Designing a nanobody against a DUF4864 domain-containing protein from Rhodobacterales

Target sequence: MLSLTAVLSGSATLSAVMAMAQEDRGAAIRSVIDRQLEAFRAGDLPRAYGFVSRRIRGQLHSPQLFAQLMLTGFPMVWDPKRVTFLPLRQDGGATRQRVLIRDAGGQTHVLEYDMADAGGTWQIDGVRTLPAVGLGLHRAARAE

Starting nanobody: EVQLVESGGGLVQAGGSLRLSCVASGITISDDAMAWYRQPPGNERDWVATIDGRIKVYADSVKGRFTVSRDNAKNTLYLQMNSLEPEDTATYYCWDEARDIWGQGTLVTVSS

The two are predicted to dock like this:
Amino acid sequence: MLSLTAVLSGSATLSAVMAMAQEDRGAAIRSVIDRQLEAFRAGDLPRAYGFVSRRIRGQLHSPQLFAQLMLTGFPMVWDPKRVTFLPLRQDGGATRQRVLIRDAGGQTHVLEYDMADAGGTWQIDGVRTLPAVGLGLHRAARAE
Amino acid sequence: EVQLVESGGGLVQAGGSLRLSCVASGITISDDAMAWYRQPPGNERDWVATIDGRIKVYADSVKGRFTVSRDNAKNTLYLQMNSLEPEDTATYYCWDEARDIWGQGTLVTVSS
Repeated sequence: MLSLTAVLSGSATLSAVMAMAQEDRGAAIRSVIDRQLEAFRAGDLPRAYGFVSRRIRGQLHSPQLFAQLMLTGFPMVWDPKRVTFLPLRQDGGATRQRVLIRDAGGQTHVLEYDMADAGGTWQIDGVRTLPAVGLGLHRAARAE
Repeated sequence: EVQLVESGGGLVQAGGSLRLSCVASGITISDDAMAWYRQPPGNERDWVATIDGRIKVYADSVKGRFTVSRDNAKNTLYLQMNSLEPEDTATYYCWDEARDIWGQGTLVTVSS
């Protein structure tokens, strides 16, 4: 008698591959954001800047300006007491990651990261607080 | 001794309302990020809503219909579900993110 395991293995393999690919993408995106937050916490500004997309780096031209904008607009990323990742979102062609960050004063902020896949490497292509105050220069040409 | 217990599930017609409760014992949940998840029959567990301090965030599918809240005096998390749809049929779980503990779930069935 042919094993039912062989039949279920075929269907389970396809579903498992699709689920693993989605989880691998989610894990990769969370890792990029986590590592940038660790870089901010360590005061390693060149490393934190390195996670930003080439598009944003080309518009800023300066790790110093980047650090100024992040300190001014996103002070909560410098000493996060709690980081909670919400489910990854796909909005049209945009990949977005919402993150709750509890700051040193106990207040929780909602940040939304735009994520770009640059040849298999995920990069941060923008960030905003919700309600929106953002850094994502192709969408918001506002002074910080 | 530490547990989260959901209640308030049941059978309801489409368009109806239910209020779910999640009572915590053995821990105080007032400072925690707390969430509701749901598992539709035969599907994976889906995020529904998260509350952290005054911040409340919702899955797009429930925004405007569901409201998460917390009563710190009763150590209880709530989910008010309005305008229920058959697609809301699931087992609903509460989750304490800091401690990675889940309740046992409460079944909500929405009939058309």

The site is a stretch of target strands bearing R82, T84, R89, R98, L100, R102, T108 and V110, together with loop residues L86, P87 and A132 to G134. It mixes positive arginines with threonines and hydrophobic side chains. At the start, the binder's framework rests W47 against target L86 and P87 and pairs D60 with target R89.

Residues are numbered sequentially along each chain, not by an antibody scheme, and every mutation is in the binder. All structures and outcomes here are predicted by computer, and none is measured.

1. What happens with E97->I, in CDR3, where the glutamate lies against target T84? The candidate ranks lower than the starting design. The model cannot place it reliably, perhaps because an acid suits the neighbourhood of target R82 better than a hydrocarbon does.

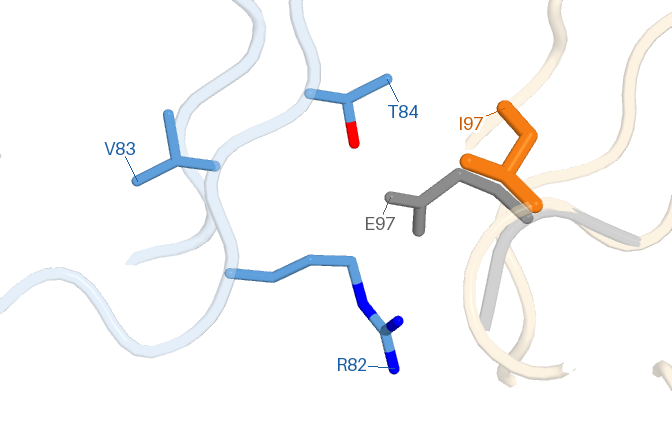
E97->I, overlaid on the earlier pose near target R82 and T84, with the old side chain gray, the new one orange and target residues blue. Here and below, any dashes link polar atoms that lie close in one sampled model; the description keeps to bonds found in a majority of the models.

2. In CDR2, D52 forms a salt bridge with target R102 and a hydrogen bond with T108, so how does D52->S fare? It ranks higher and becomes the running best. Serine keeps a hydrogen bond to T108 and adds a backbone one, while binder D32 gains salt bridges to target R82 and R102. These new pairings probably outweigh the lost one.

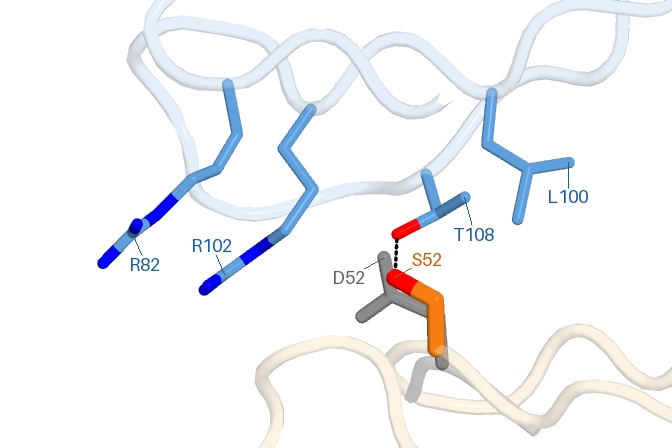
D52->S beside target R82, L100, R102 and T108.

3. What about I55->L with Y58->S, where I55 leans on target T108 and Y58 only grazes R98? The pair ranks far lower, with no dependable pose. Leucine's different branching may fit poorly, but the loss of the tyrosine could matter too.

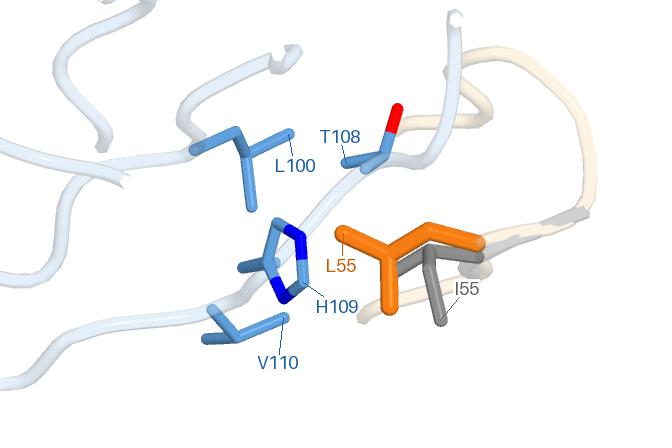
I55->L, overlaid on the earlier pose near target T108 and V110.

4. D31 in CDR1 now just brushes target R102, and S52 hydrogen-bonds to T108; what comes of D31->E with S52->D? This candidate ranks lower. Its placement is uncertain, and since it undoes the earlier gain at 52, the longer acid at 31 need not be the cause.

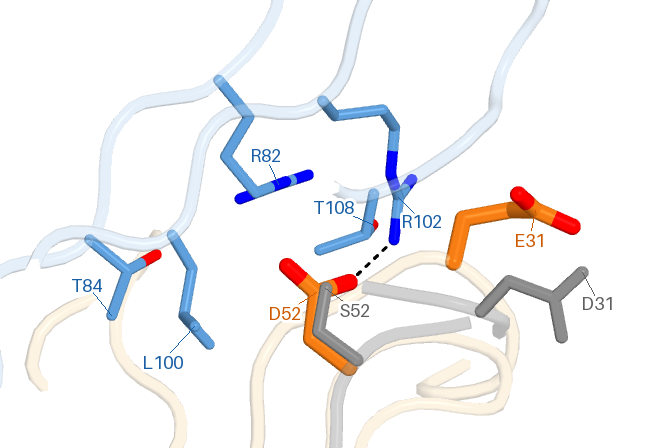
S52->D and D31->E near target R82, R102 and T108.

5. How does A98->D do, at a CDR3 position with no stable contact to the target? It ranks far lower. No trustworthy pose emerges, so the contacts cannot explain why an acid fails here despite nearby target R82.

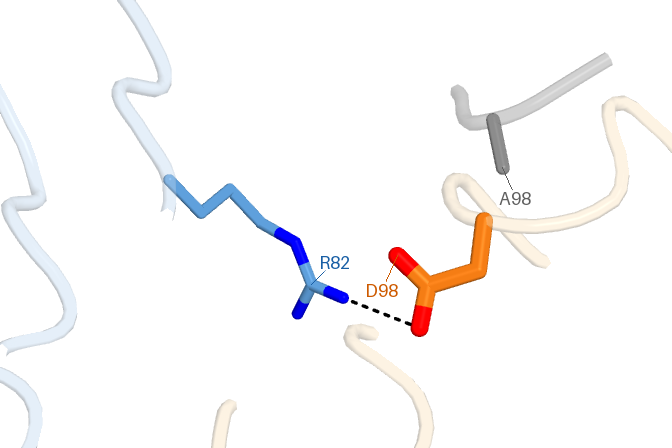
A98->D near target R82.

6. What follows from D32->S and S52->E, replacing the partner of target R82 and R102 and the partner of T108? Together they rank far lower. The model settles on no arrangement; losing D32's salt bridges is a plausible cause, as is a longer side chain at 52.

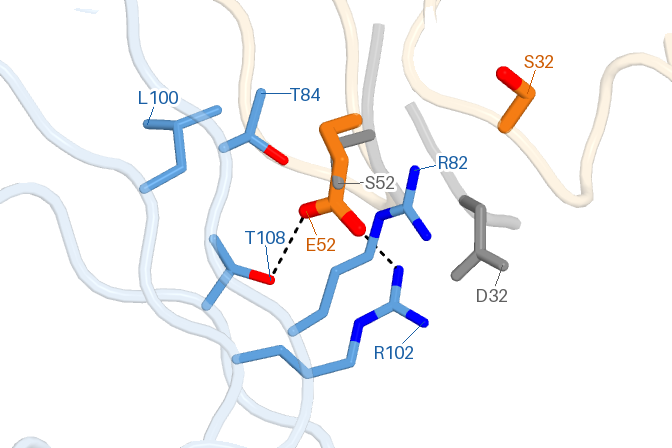
S52->E and D32->S near target R82, R102 and T108.

7. Where do D31->K, D32->Q, S52->F and V57->I lead, when the old residues respectively skim target R102, pair with R82 and R102, bond to T108 and touch L86? The result ranks far lower and cannot be placed with confidence. Removing two acids and adding a lysine probably suits the arginines badly, though no single mutation can be blamed.

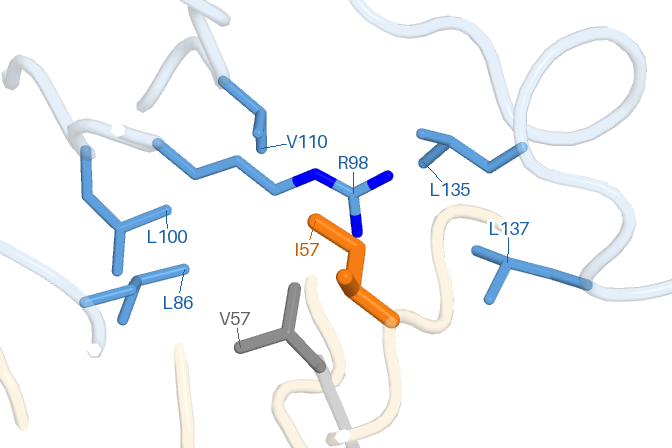
V57->I near target L86, L100 and V110.

8. T50 lightly touches target L86 and L100, S52 bonds to T108, Y58 grazes R98 and E97 now hydrogen-bonds to T84; what of T50->I, S52->M, Y58->D and E97->F? This set ranks far lower. Its pose is unresolved, and one possible reason is that hydrophobic side chains replace the hydrogen-bonding groups at 52 and 97.

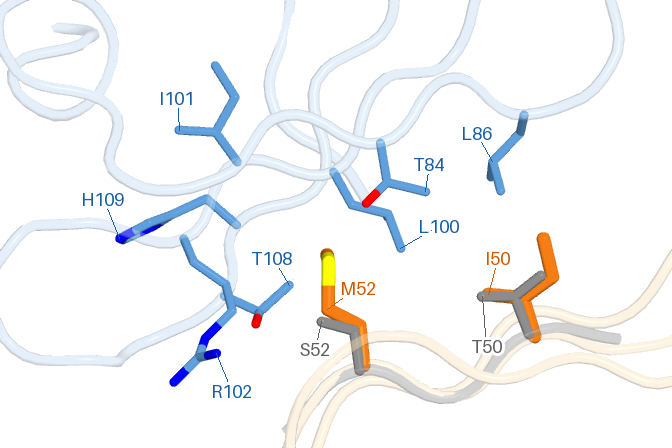
S52->M and T50->I, overlaid on the earlier pose near target L86, L100 and T108.

9. How do D32->Q and E97->W fare, in place of the acids that meet target R82 and R102, and T84? They rank far lower, without a reliable pose. Neither replacement is charged, which likely reduces the attraction to the arginines.

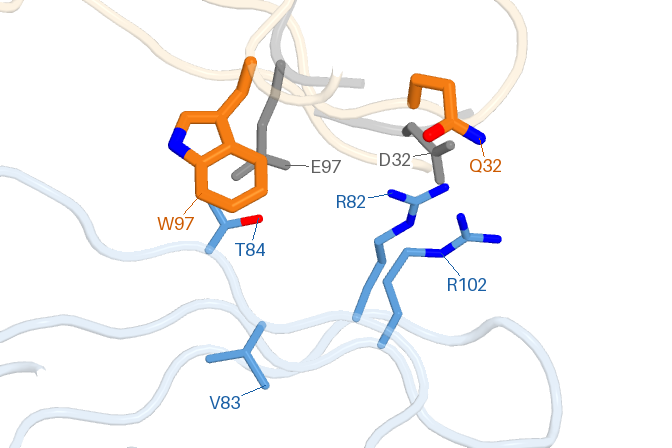
E97->W and D32->Q, overlaid on the earlier pose near target R82, T84 and R102.

10. What about D31->W and D32->Q, where the acids respectively brush and pair with target R102, plus G53->L and I55->N, where the old residues graze and lean on T108? The candidate ranks far lower. Its position is unclear, and lost charge, added bulk or a polar residue at 55 could each contribute.

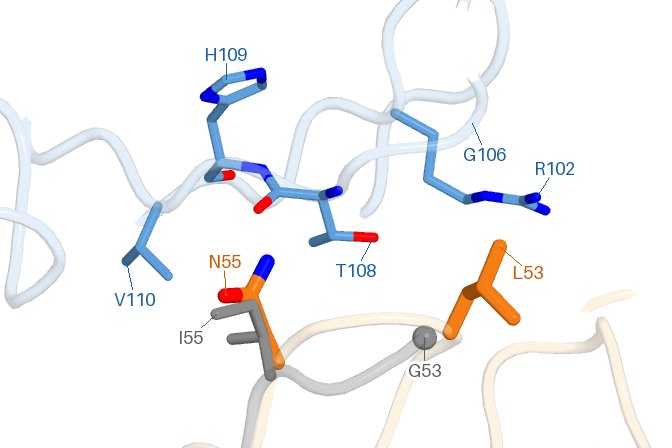
I55->N and G53->L, overlaid on the earlier pose near target R102, T108 and V110.

11. What does D31->Q do alone, given the aspartate's faint contact with target R102? It ranks far lower, and the model finds no convincing placement. So light a contact hardly explains the drop, but D31's charge may help attract the arginines from a distance.

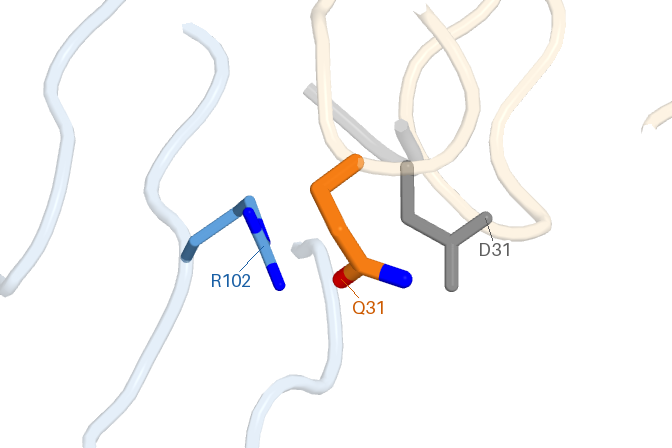
D31->Q, overlaid on the earlier pose near target R102.

12. How does I55->V compare, shortening the side chain that rests on target T108? It ranks far higher and is carried forward. Valine still rests on T108, and binder A33 now meets target T84. The smaller branched side chain may let the surfaces sit closer, although the contacts change little for so large a gain.

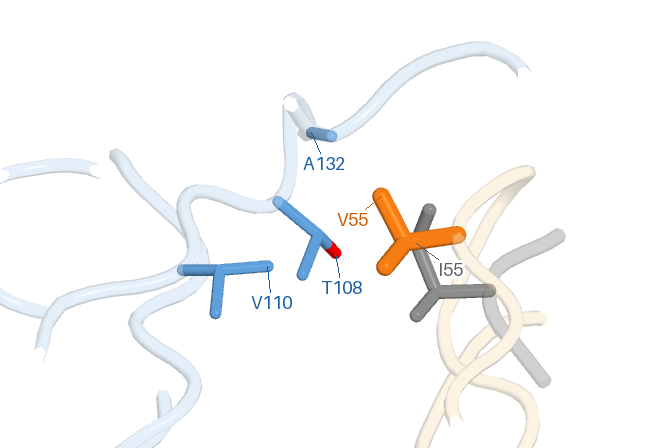
I55->V beside target T108, V110 and A132.

13. With A33 of CDR1 lying against target T84, what does A33->V bring? It ranks lower. Valine only skims target R82, T84 and R102. Binder D31 and S52 gain hydrogen bonds to R102 and E97 pairs with R82, but D32 loses both salt bridges and S52 its backbone bond to T108. The extra bulk seems to force an unfavorable trade in this setting.

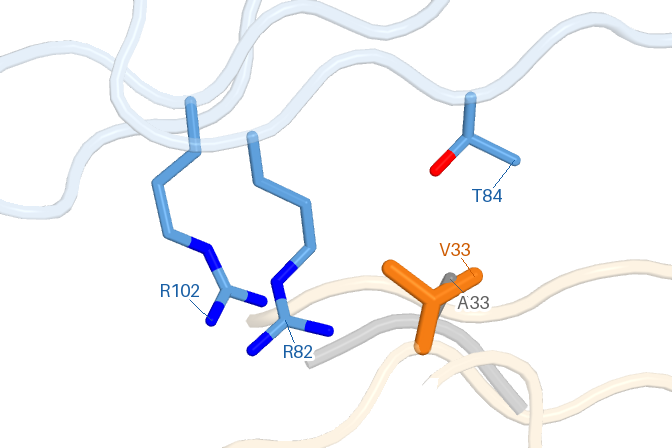
A33->V beside target R82, T84 and R102.

14. What if A33->V joins S52->D, R54->N and A98->D, where A33 meets target T84, S52 bonds to T108, R54 has no lasting contact and A98 grazes R82? The combination ranks higher and takes over as the running best. The pose shifts: V33 lies against target R82, D98 forms a salt bridge with it, and D52 pairs with R102 while bonding to T108. N54 has no steady partner. Binder D31 gains a salt bridge and a backbone bond to R102, whereas D32 loses its salt bridges and E97 its bond to T84. Three of these mutations appeared in lower-ranking candidates, so their value probably depends on their neighbours and the pose.

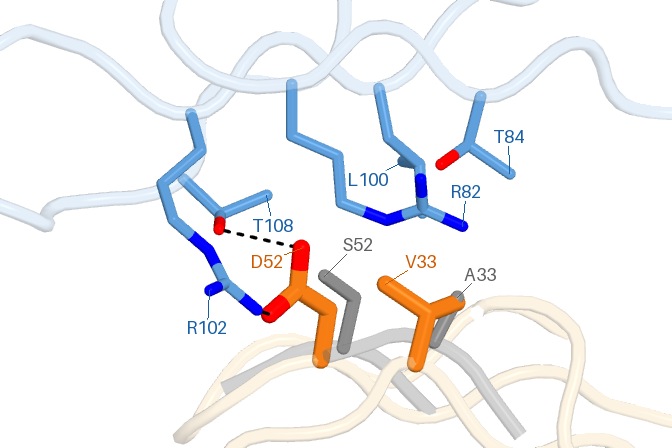
S52->D and A33->V beside target R82, R102 and T108.

15. D32 now has no steady partner on the target, so how does D32->Y turn out? It ranks lower. Tyrosine finds no partner either, and binder D31 loses both its bonds to target R102. The aspartate may support the loop's shape or contribute useful charge.

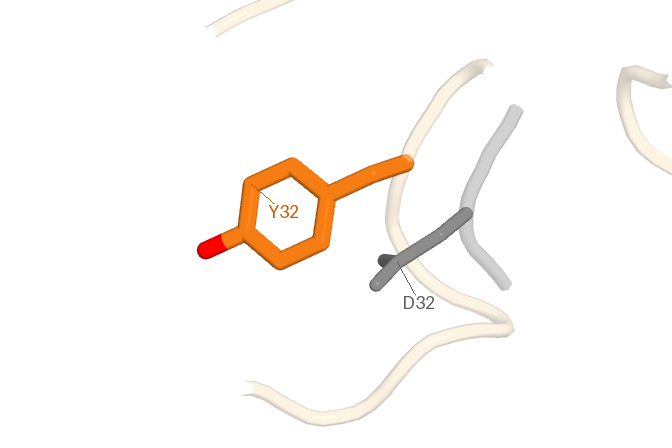
D32->Y, with no target residue close enough to draw.

16. What comes of K56->V with E97->D, where K56 makes no stable contact and E97 only brushes target T84? The pair ranks higher and is kept. In a shifted pose, D97 forms a salt bridge with target R82 and binder V57 reaches V110, while V56 has no regular contact. Binder D31 gives up its salt bridge to R102, and D98 fits less closely against R82. The new ion pair and the removal of a positive charge may both help.

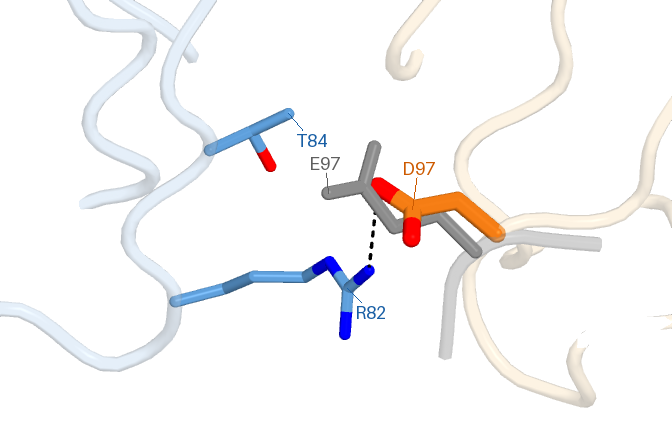
E97->D beside target R82 and T84.

This last candidate is the overall best, ranking far higher than the start, with a confidently predicted interface. It carries A33->V, R54->N, I55->V, K56->V, E97->D and A98->D, and position 52 is aspartate again.

Final nanobody: EVQLVESGGGLVQAGGSLRLSCVASGITISDDVMAWYRQPPGNERDWVATIDGNVVVYADSVKGRFTVSRDNAKNTLYLQMNSLEPEDTATYYCWDDDRDIWGQGTLVTVSS

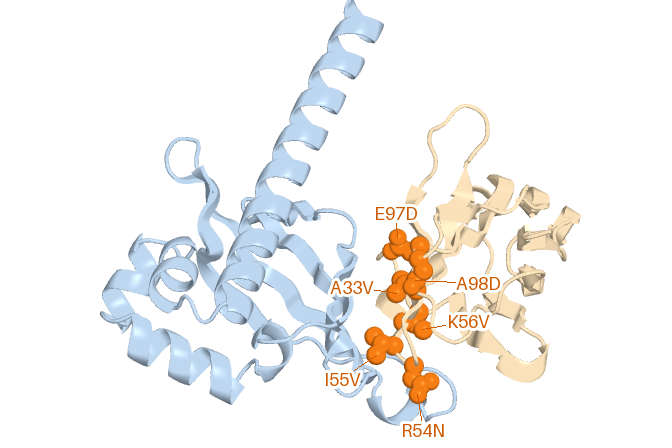
The final complex, with the target pale blue, the binder pale orange and side chains that differ from the start as orange spheres.

The predictions favor a binder that meets this target's arginines with acids: D97 and D98 at target R82, D52 at R102 and D60 at R89. Binder position 52 suits a short polar side chain that hydrogen-bonds to target T108, either serine or aspartate depending on context. The hydrophobic contacts come from binder V55 against target T108 and A132, V57 against L86 and V110, W47 against L86 and P87, and T50 against L86. Of these, valine at 55 has the clearest support from a single mutation.

The predictions disfavor replacing the aspartates at binder 31 and 32, even when their contacts look slight, and putting a hydrophobic residue at 97. Larger side chains at 52 also fare poorly, though they are tested only alongside other mutations. Binder V33 and D98 are favored only within a combination, since each ranks lower when introduced alone.